# Substitutions in an antibody Fv designed against ribosomal protein bS18

The target was bacterial small ribosomal subunit protein bS18.

Target sequence: MPKTLKKRKQYKRFRKPSCPFRGRTELIDYKDVYRLKKFVTTRGRILAPERTGVSPRCQRKLAVEIKKARYMALLPYNELI

Starting Fv, with heavy (HC) and light (LC) chains each numbered sequentially: VH: QVQLQQSGPELVRPGASVKMSCKASGYTITSYSMHWVKQRPGQALEWIGMILPGFGEATLNQKFRGKATLNVDKSSNTAYMQLSSLTSEDSAVYYCARITLDSAYWGQGTTLTVSS VL: DIQMTQSPASLSASVGETVTITCRASENIYDYLTWYQQKQGKSPQLLVYNGNKLEEGVPSRFSGSGSGTQFSLKINSLQPEDFGGYFCQHIGGSPWTFGGGTKLEVK

The predicted pose of the binder on its target:
């Protein structure tokens, strides 16, 4: 059995990470800019919950708090290409 | 040109309240946060808090909770701060400022003197 | 609360000298640090933002450096108009705090 067959059996593993906020929306605050930066790309786009594991309720709060941070010019707006 | 024009000096008695204003020109006040800062003579600046008029919310430094109240009148493009239960410790110059990561515009300051 | 420790509190120097003022943050504030100049009886004026970016119209003899927790403001070849007060400020957390200030006086 060639060893190249084992290499081809390394699937992409679908794995949804657990919510980093444990569903606690009070942990999401626009004034905590360094934490918010972890959930945006370098171009300012909000990362998808499939990548971050953020719960639906926390994702809604995150979007609101990121809008506030952009309002204060602490984070960039989403850039179009 | 962005300008913040603050109300004139205030002389008040202990225990009273005062309301000072900060009129914005050159931009729409609801487009940015507005900050308030205290400076006693010869001392460092203290951040009182901010109001985000576009979101209808204010955040105060814990030190000033119960002392300061922040408001905005959108129709007059003016921010307000009220200070209550005044003591001599409240005698200071008070600034309004529009502060972002890459800009800062300051009012000229309002001098408050609290004396018996 | 993020504490900002500014030093020195006062500094005497002559015209033409180079001086450095420092600010240390108690926590990582990345590059979210602003430097102001404040003349006696006047409101603060922006000098440097984002730790090292010079505000438009500020002379190039001013420069900012640092990131994370340690920041410096350098003034090369002091001019008579440079004497006065200097403050740092962070905006990377709440409450926003200022350094204690530095009085730059003519020797």

All structures and binding outcomes described here were computed, and none was tested by experiment.

## Round 1

HC F55->E, in CDR-H2, lowered predicted affinity. Neither the starting Fv nor the variant could be placed reliably on the target, so no contacts explained the difference. The starting design remained the parent sequence.

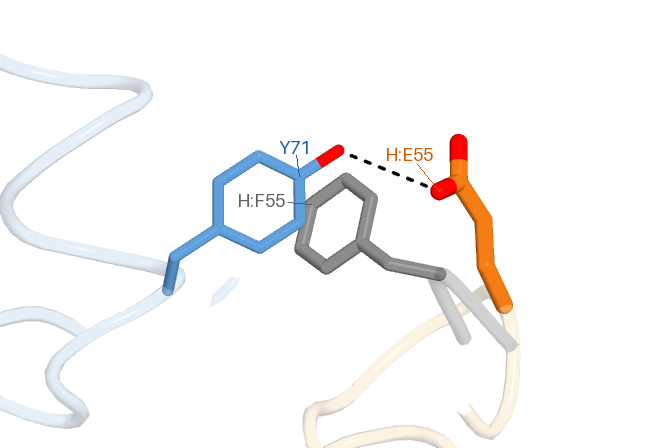
HC F55->E near target Y71, with the earlier binder laid onto the new pose (old side chain gray, new side chain orange, target blue). Only one of the repeated predictions is pictured each time, with dashes for its possible hydrogen bonds; the text goes by what most predictions agree on, which may be fewer bonds.

## Round 2

HC T30->W/F55->Y was computed to be favorable, and the variant became the parent sequence. A defined binding mode emerged: HC W30, in CDR-H1, hydrogen-bonded through its backbone to target Y71, while HC Y55 lay against target K68 and Y71. A tyrosine ring suits this helical surface, which offers another ring and the aliphatic stem of a lysine. The contributions of the two substitutions were not separated.

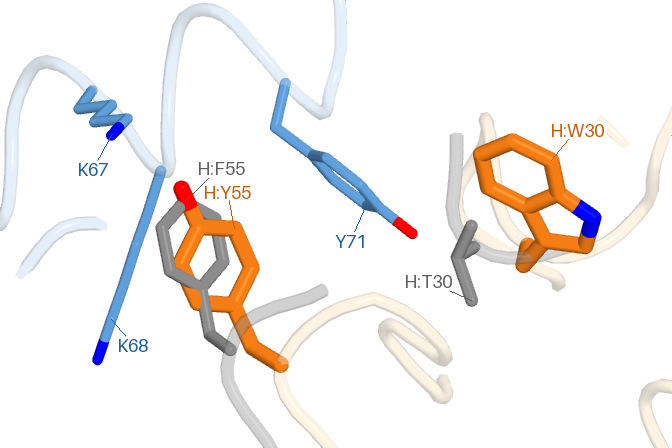
HC T30->W/F55->Y with target K67, K68 and Y71.

## Round 3

Computed binding went up with HC G54->L, in CDR-H2. Leucine kept the backbone hydrogen bond to target Y71 and added packing against that residue, probably covering more of its ring. Elsewhere, HC Y32 gained a backbone hydrogen bond to target Y71, and LC Y32 came against target L74. The substitution was carried forward.

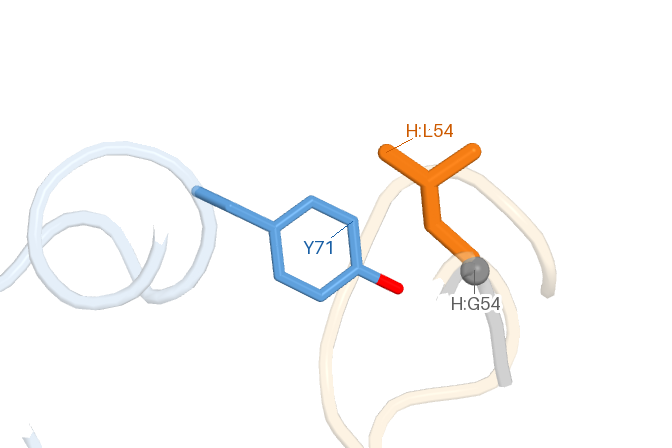
HC G54->L with target Y71.

## Round 4

LC H90->L, in CDR-L3, was computed to be unfavorable and was discarded. Histidine had both hydrogen-bonded to target Y34 and packed against it, whereas the nonpolar leucine only grazed it. LC I91 gained a backbone hydrogen bond to target Y34, but backbone bonds from LC G92 to target V33 and Y34, and from HC L101 to target A73, disappeared. The polar ring may have helped position the loop.

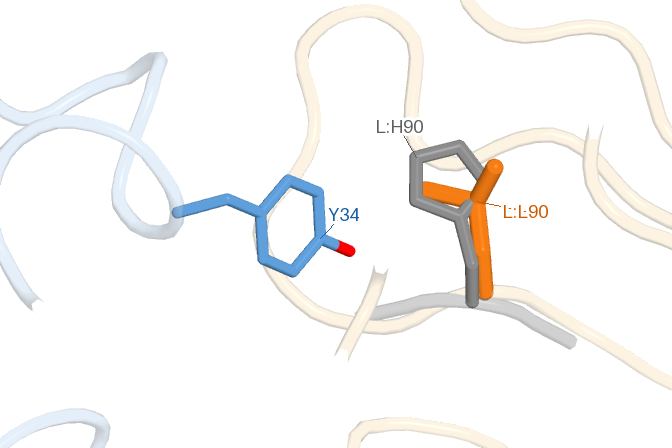
LC H90->L with target Y34.

## Round 5

Predicted affinity was far lower for HC Y55->G/L101->Y. In the parent sequence, HC Y55 rested on target K68 and Y71, while HC L101, in CDR-H3, contacted target L74 and formed a backbone-to-backbone hydrogen bond with target A73. The variant had no reliable binding mode. Removing one ring, introducing the other, or both could have been responsible, and neither change was kept.

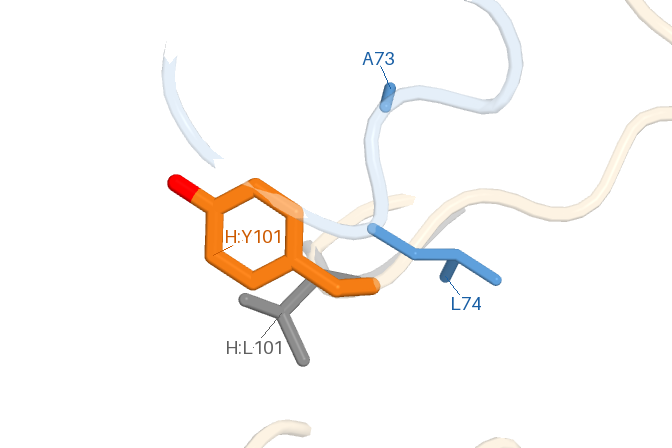
HC L101->Y with target A73 and L74, the variant laid onto the earlier design's pose.

## Round 6

With HC P53->F, in CDR-H2, computed binding went down sharply. Proline had made only marginal contact with target Y71, yet the phenylalanine variant could not be placed with confidence. Proline may have shaped the loop for its neighbors, or the larger ring may not have fitted. The parent sequence was retained.

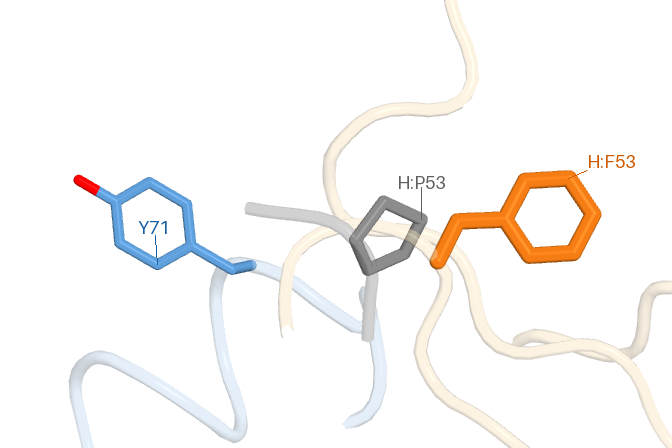
HC P53->F with target Y71.

## Round 7

LC W96->G, in CDR-L3, was computed to be strongly unfavorable and was dropped. Tryptophan had packed against target M72, whereas glycine made no persistent contact. LC Y32 also lost its packing and hydrogen bond with target L74, and HC L101 lost its backbone bond to target A73. Methionine pairs well with aromatic rings, and removing the indole probably left a gap that loosened nearby contacts.

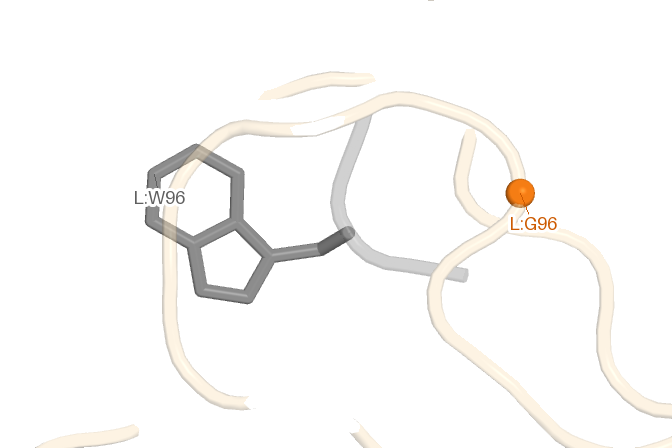
LC W96->G, with the earlier binder laid onto the new pose and no target residue close enough to be drawn.

## Round 8

HC L101->K raised predicted affinity and entered the parent sequence. Like leucine, lysine packed against target L74 and formed the backbone-to-backbone hydrogen bond with target A73, so the contacts did not explain the gain. Its methylene chain may have preserved the packing while its charged tip was better suited to solvent.

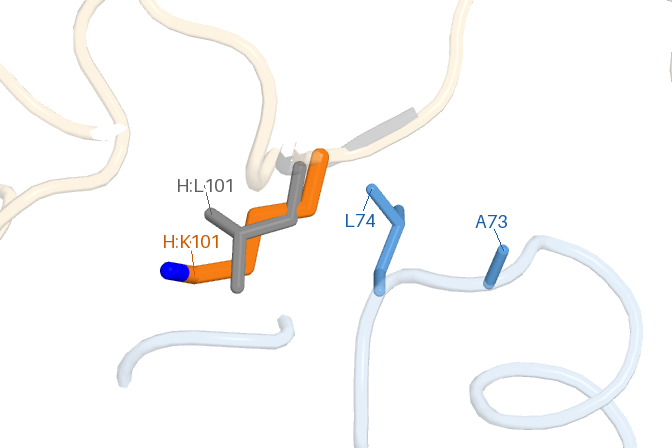
HC L101->K with target A73 and L74.

## Round 9

Computed binding fell steeply with HC T100->F/LC G93->E, and neither substitution was kept. In CDR-H3, threonine had contacted target A73, and phenylalanine reached target M72 as well. In CDR-L3, glycine had only skirted target K31, D32 and Y34; glutamate packed against Y34 but brought its negative charge close to that of D32. LC W96 gained contact with target L74, while packing was lost between HC S33 and target M72 and between LC H90 and target Y34. Charge repulsion and crowding were both plausible causes.

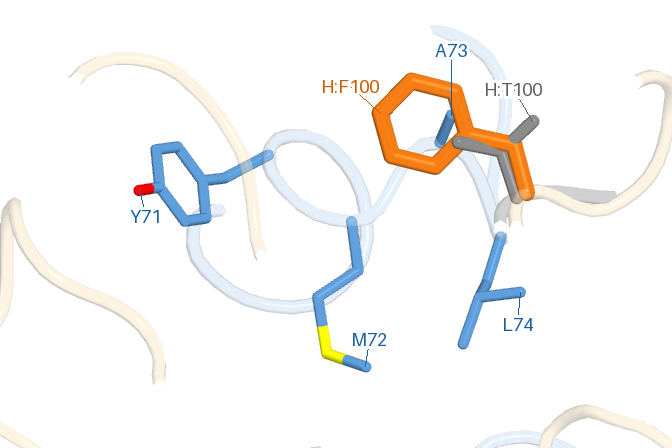
HC T100->F with target Y71, M72, A73 and L74.

## Round 10

HC E57->Q/LC G93->E gave much lower predicted affinity, leaving the parent sequence in place. HC E57, in CDR-H2, had formed a salt bridge with target K68 and a hydrogen bond with target Y30; neutral glutamine only hydrogen-bonded to K68. LC E93 lay against target D32 and Y34, again bringing like charges together.

HC T59 gained a hydrogen bond to target Y30, and LC W96 reached target L74, but HC S33, HC M50 and LC H90 lost packing with target M72, K31 and Y34, respectively. The resemblance to round 9 suggested that LC E93 was poorly tolerated, although it was not tested alone.

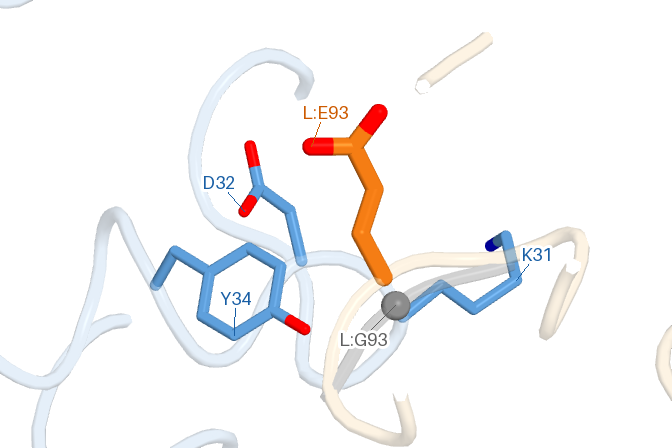
LC G93->E with target K31, D32 and Y34.

## Round 11

HC S31->D, in CDR-H1, left predicted affinity essentially unchanged and was not carried forward. Serine and aspartate both merely brushed target Y71, consistent with a side chain that contributed little to the interface.

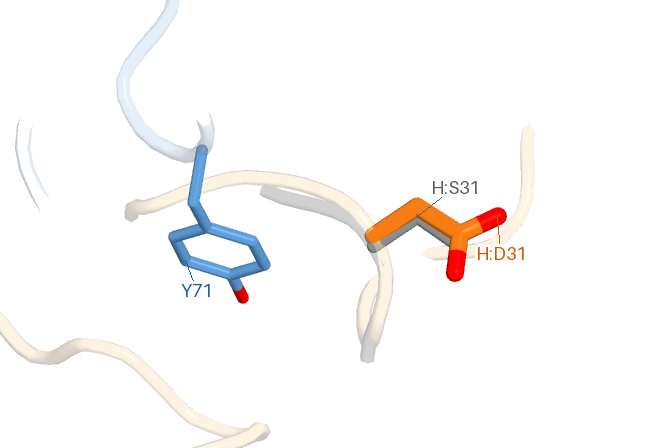
HC S31->D with target Y71.

## Round 12

Predicted affinity was higher with HC Y32->H/HC A58->T/LC L33->F, and all three substitutions joined the parent sequence. HC H32, in CDR-H1, kept the backbone hydrogen bond that tyrosine had made to target Y71. HC position 58 (CDR-H2) and LC position 33 (CDR-L1) had no stable target contact before or after. An indirect effect on loop support was possible, but the contacts did not account for the gain, and no single substitution could be credited.

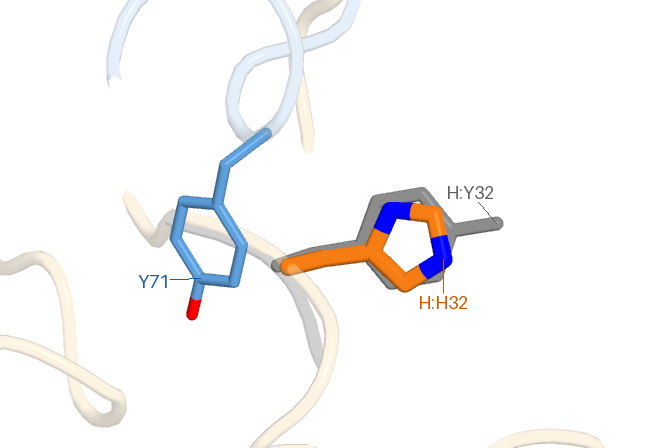
HC Y32->H with target Y71.

## Round 13

HC Y55->V was computed to be highly unfavorable, so tyrosine stayed. Its packing against target K68 and Y71 vanished with valine, as did the backbone hydrogen bond from HC H32 to target Y71. The short, branched side chain probably could not reach across the helix surface as the ring had.

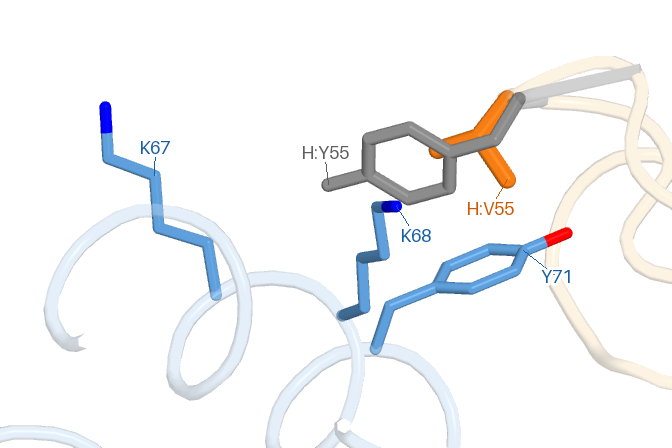
HC Y55->V with target K67, K68 and Y71.

## Round 14

Computed binding stayed about level with LC N28->D, in CDR-L1. Both side chains made only glancing contact with target Y34, suggesting that the added charge was too peripheral to matter. The parent sequence was unchanged.

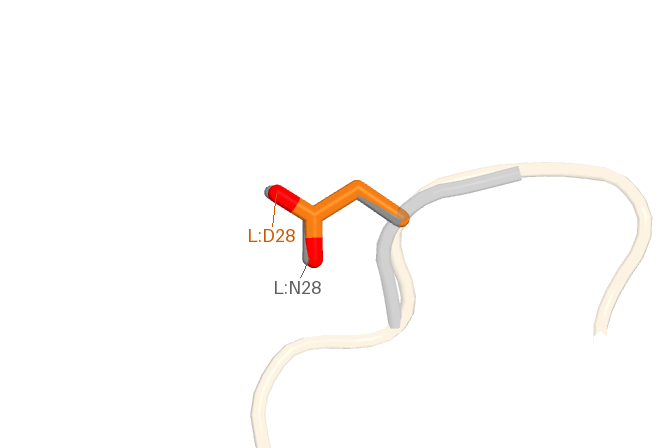
LC N28->D, with no target residue close enough to be drawn.

## Round 15

For HC Y55->F/LC G93->P, predicted affinity was far lower, and the pair was discarded. Phenylalanine kept the packing against target K68 and Y71 and extended it to K67, while proline pressed against target V33 and Y34 in place of glycine's light contacts. HC M50 and HC T100 gained packing with target Y30 and M72, respectively, and LC I29 gained a backbone hydrogen bond to target Y34.

However, HC K101 lost its backbone bond to target A73, HC S33 its contact with target M72, and LC I2 its contact with target Y34. Proline may have distorted CDR-L3, although a cost from removing the tyrosine hydroxyl could not be excluded.

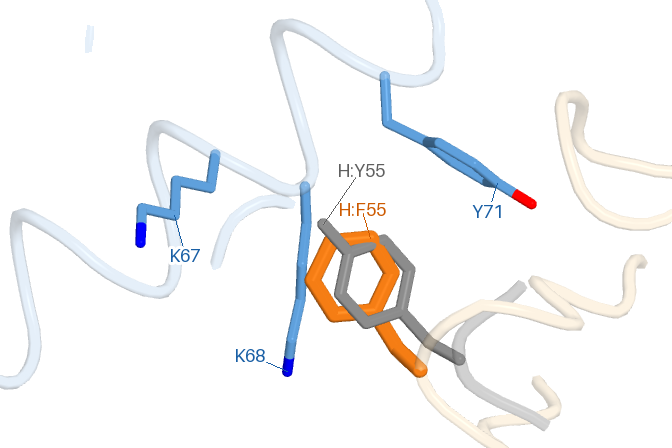
HC Y55->F with target K67, K68 and Y71.

## Final design and predicted preferences

The best design came from round 12 and carried HC T30->W/Y32->H/G54->L/F55->Y/A58->T/L101->K together with LC L33->F. Its interface was modelled with confidence, and its predicted affinity was far higher than that of the starting Fv.

Final sequence: VH: QVQLQQSGPELVRPGASVKMSCKASGYTIWSHSMHWVKQRPGQALEWIGMILPLYGETTLNQKFRGKATLNVDKSSNTAYMQLSSLTSEDSAVYYCARITKDSAYWGQGTTLTVSS VL: DIQMTQSPASLSASVGETVTITCRASENIYDYFTWYQQKQGKSPQLLVYNGNKLEEGVPSRFSGSGSGTQFSLKINSLQPEDFGGYFCQHIGGSPWTFGGGTKLEVK

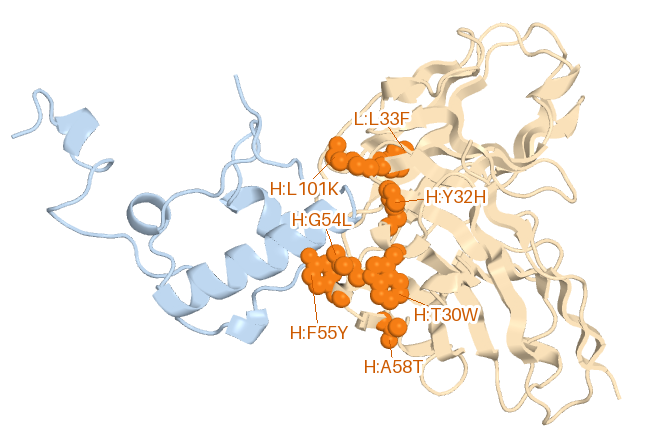
The final complex, with the target pale blue, the binder pale orange and side chains that differ from the start shown as orange spheres.

The predictions favored aromatic and aliphatic cover for the target helix bearing K68, Y71 and M72. HC L52, L54 and Y55 packed against target Y71, which also hydrogen-bonded to the backbones of HC W30, H32 and L54. Target M72 was met by HC S33, M50 and L52 and by the large ring of LC W96, while the acidic HC E57 paired with target K68.

Around target Y34, the models favored a polar ring at LC H90, with packing from LC I2, I29, Y30 and Y32. Backbone-to-backbone hydrogen bonds joined LC G92 to target V33, LC S94 to target K31, and HC K101 to target A73, with lysine preferred over leucine at HC position 101.

The predictions argued against small or acidic residues at HC position 55, phenylalanine in place of HC P53, leucine in place of LC H90, and removal of the LC W96 side chain. They also favored keeping LC G93 over glutamate or proline beside target D32, although that evidence came only from paired substitutions.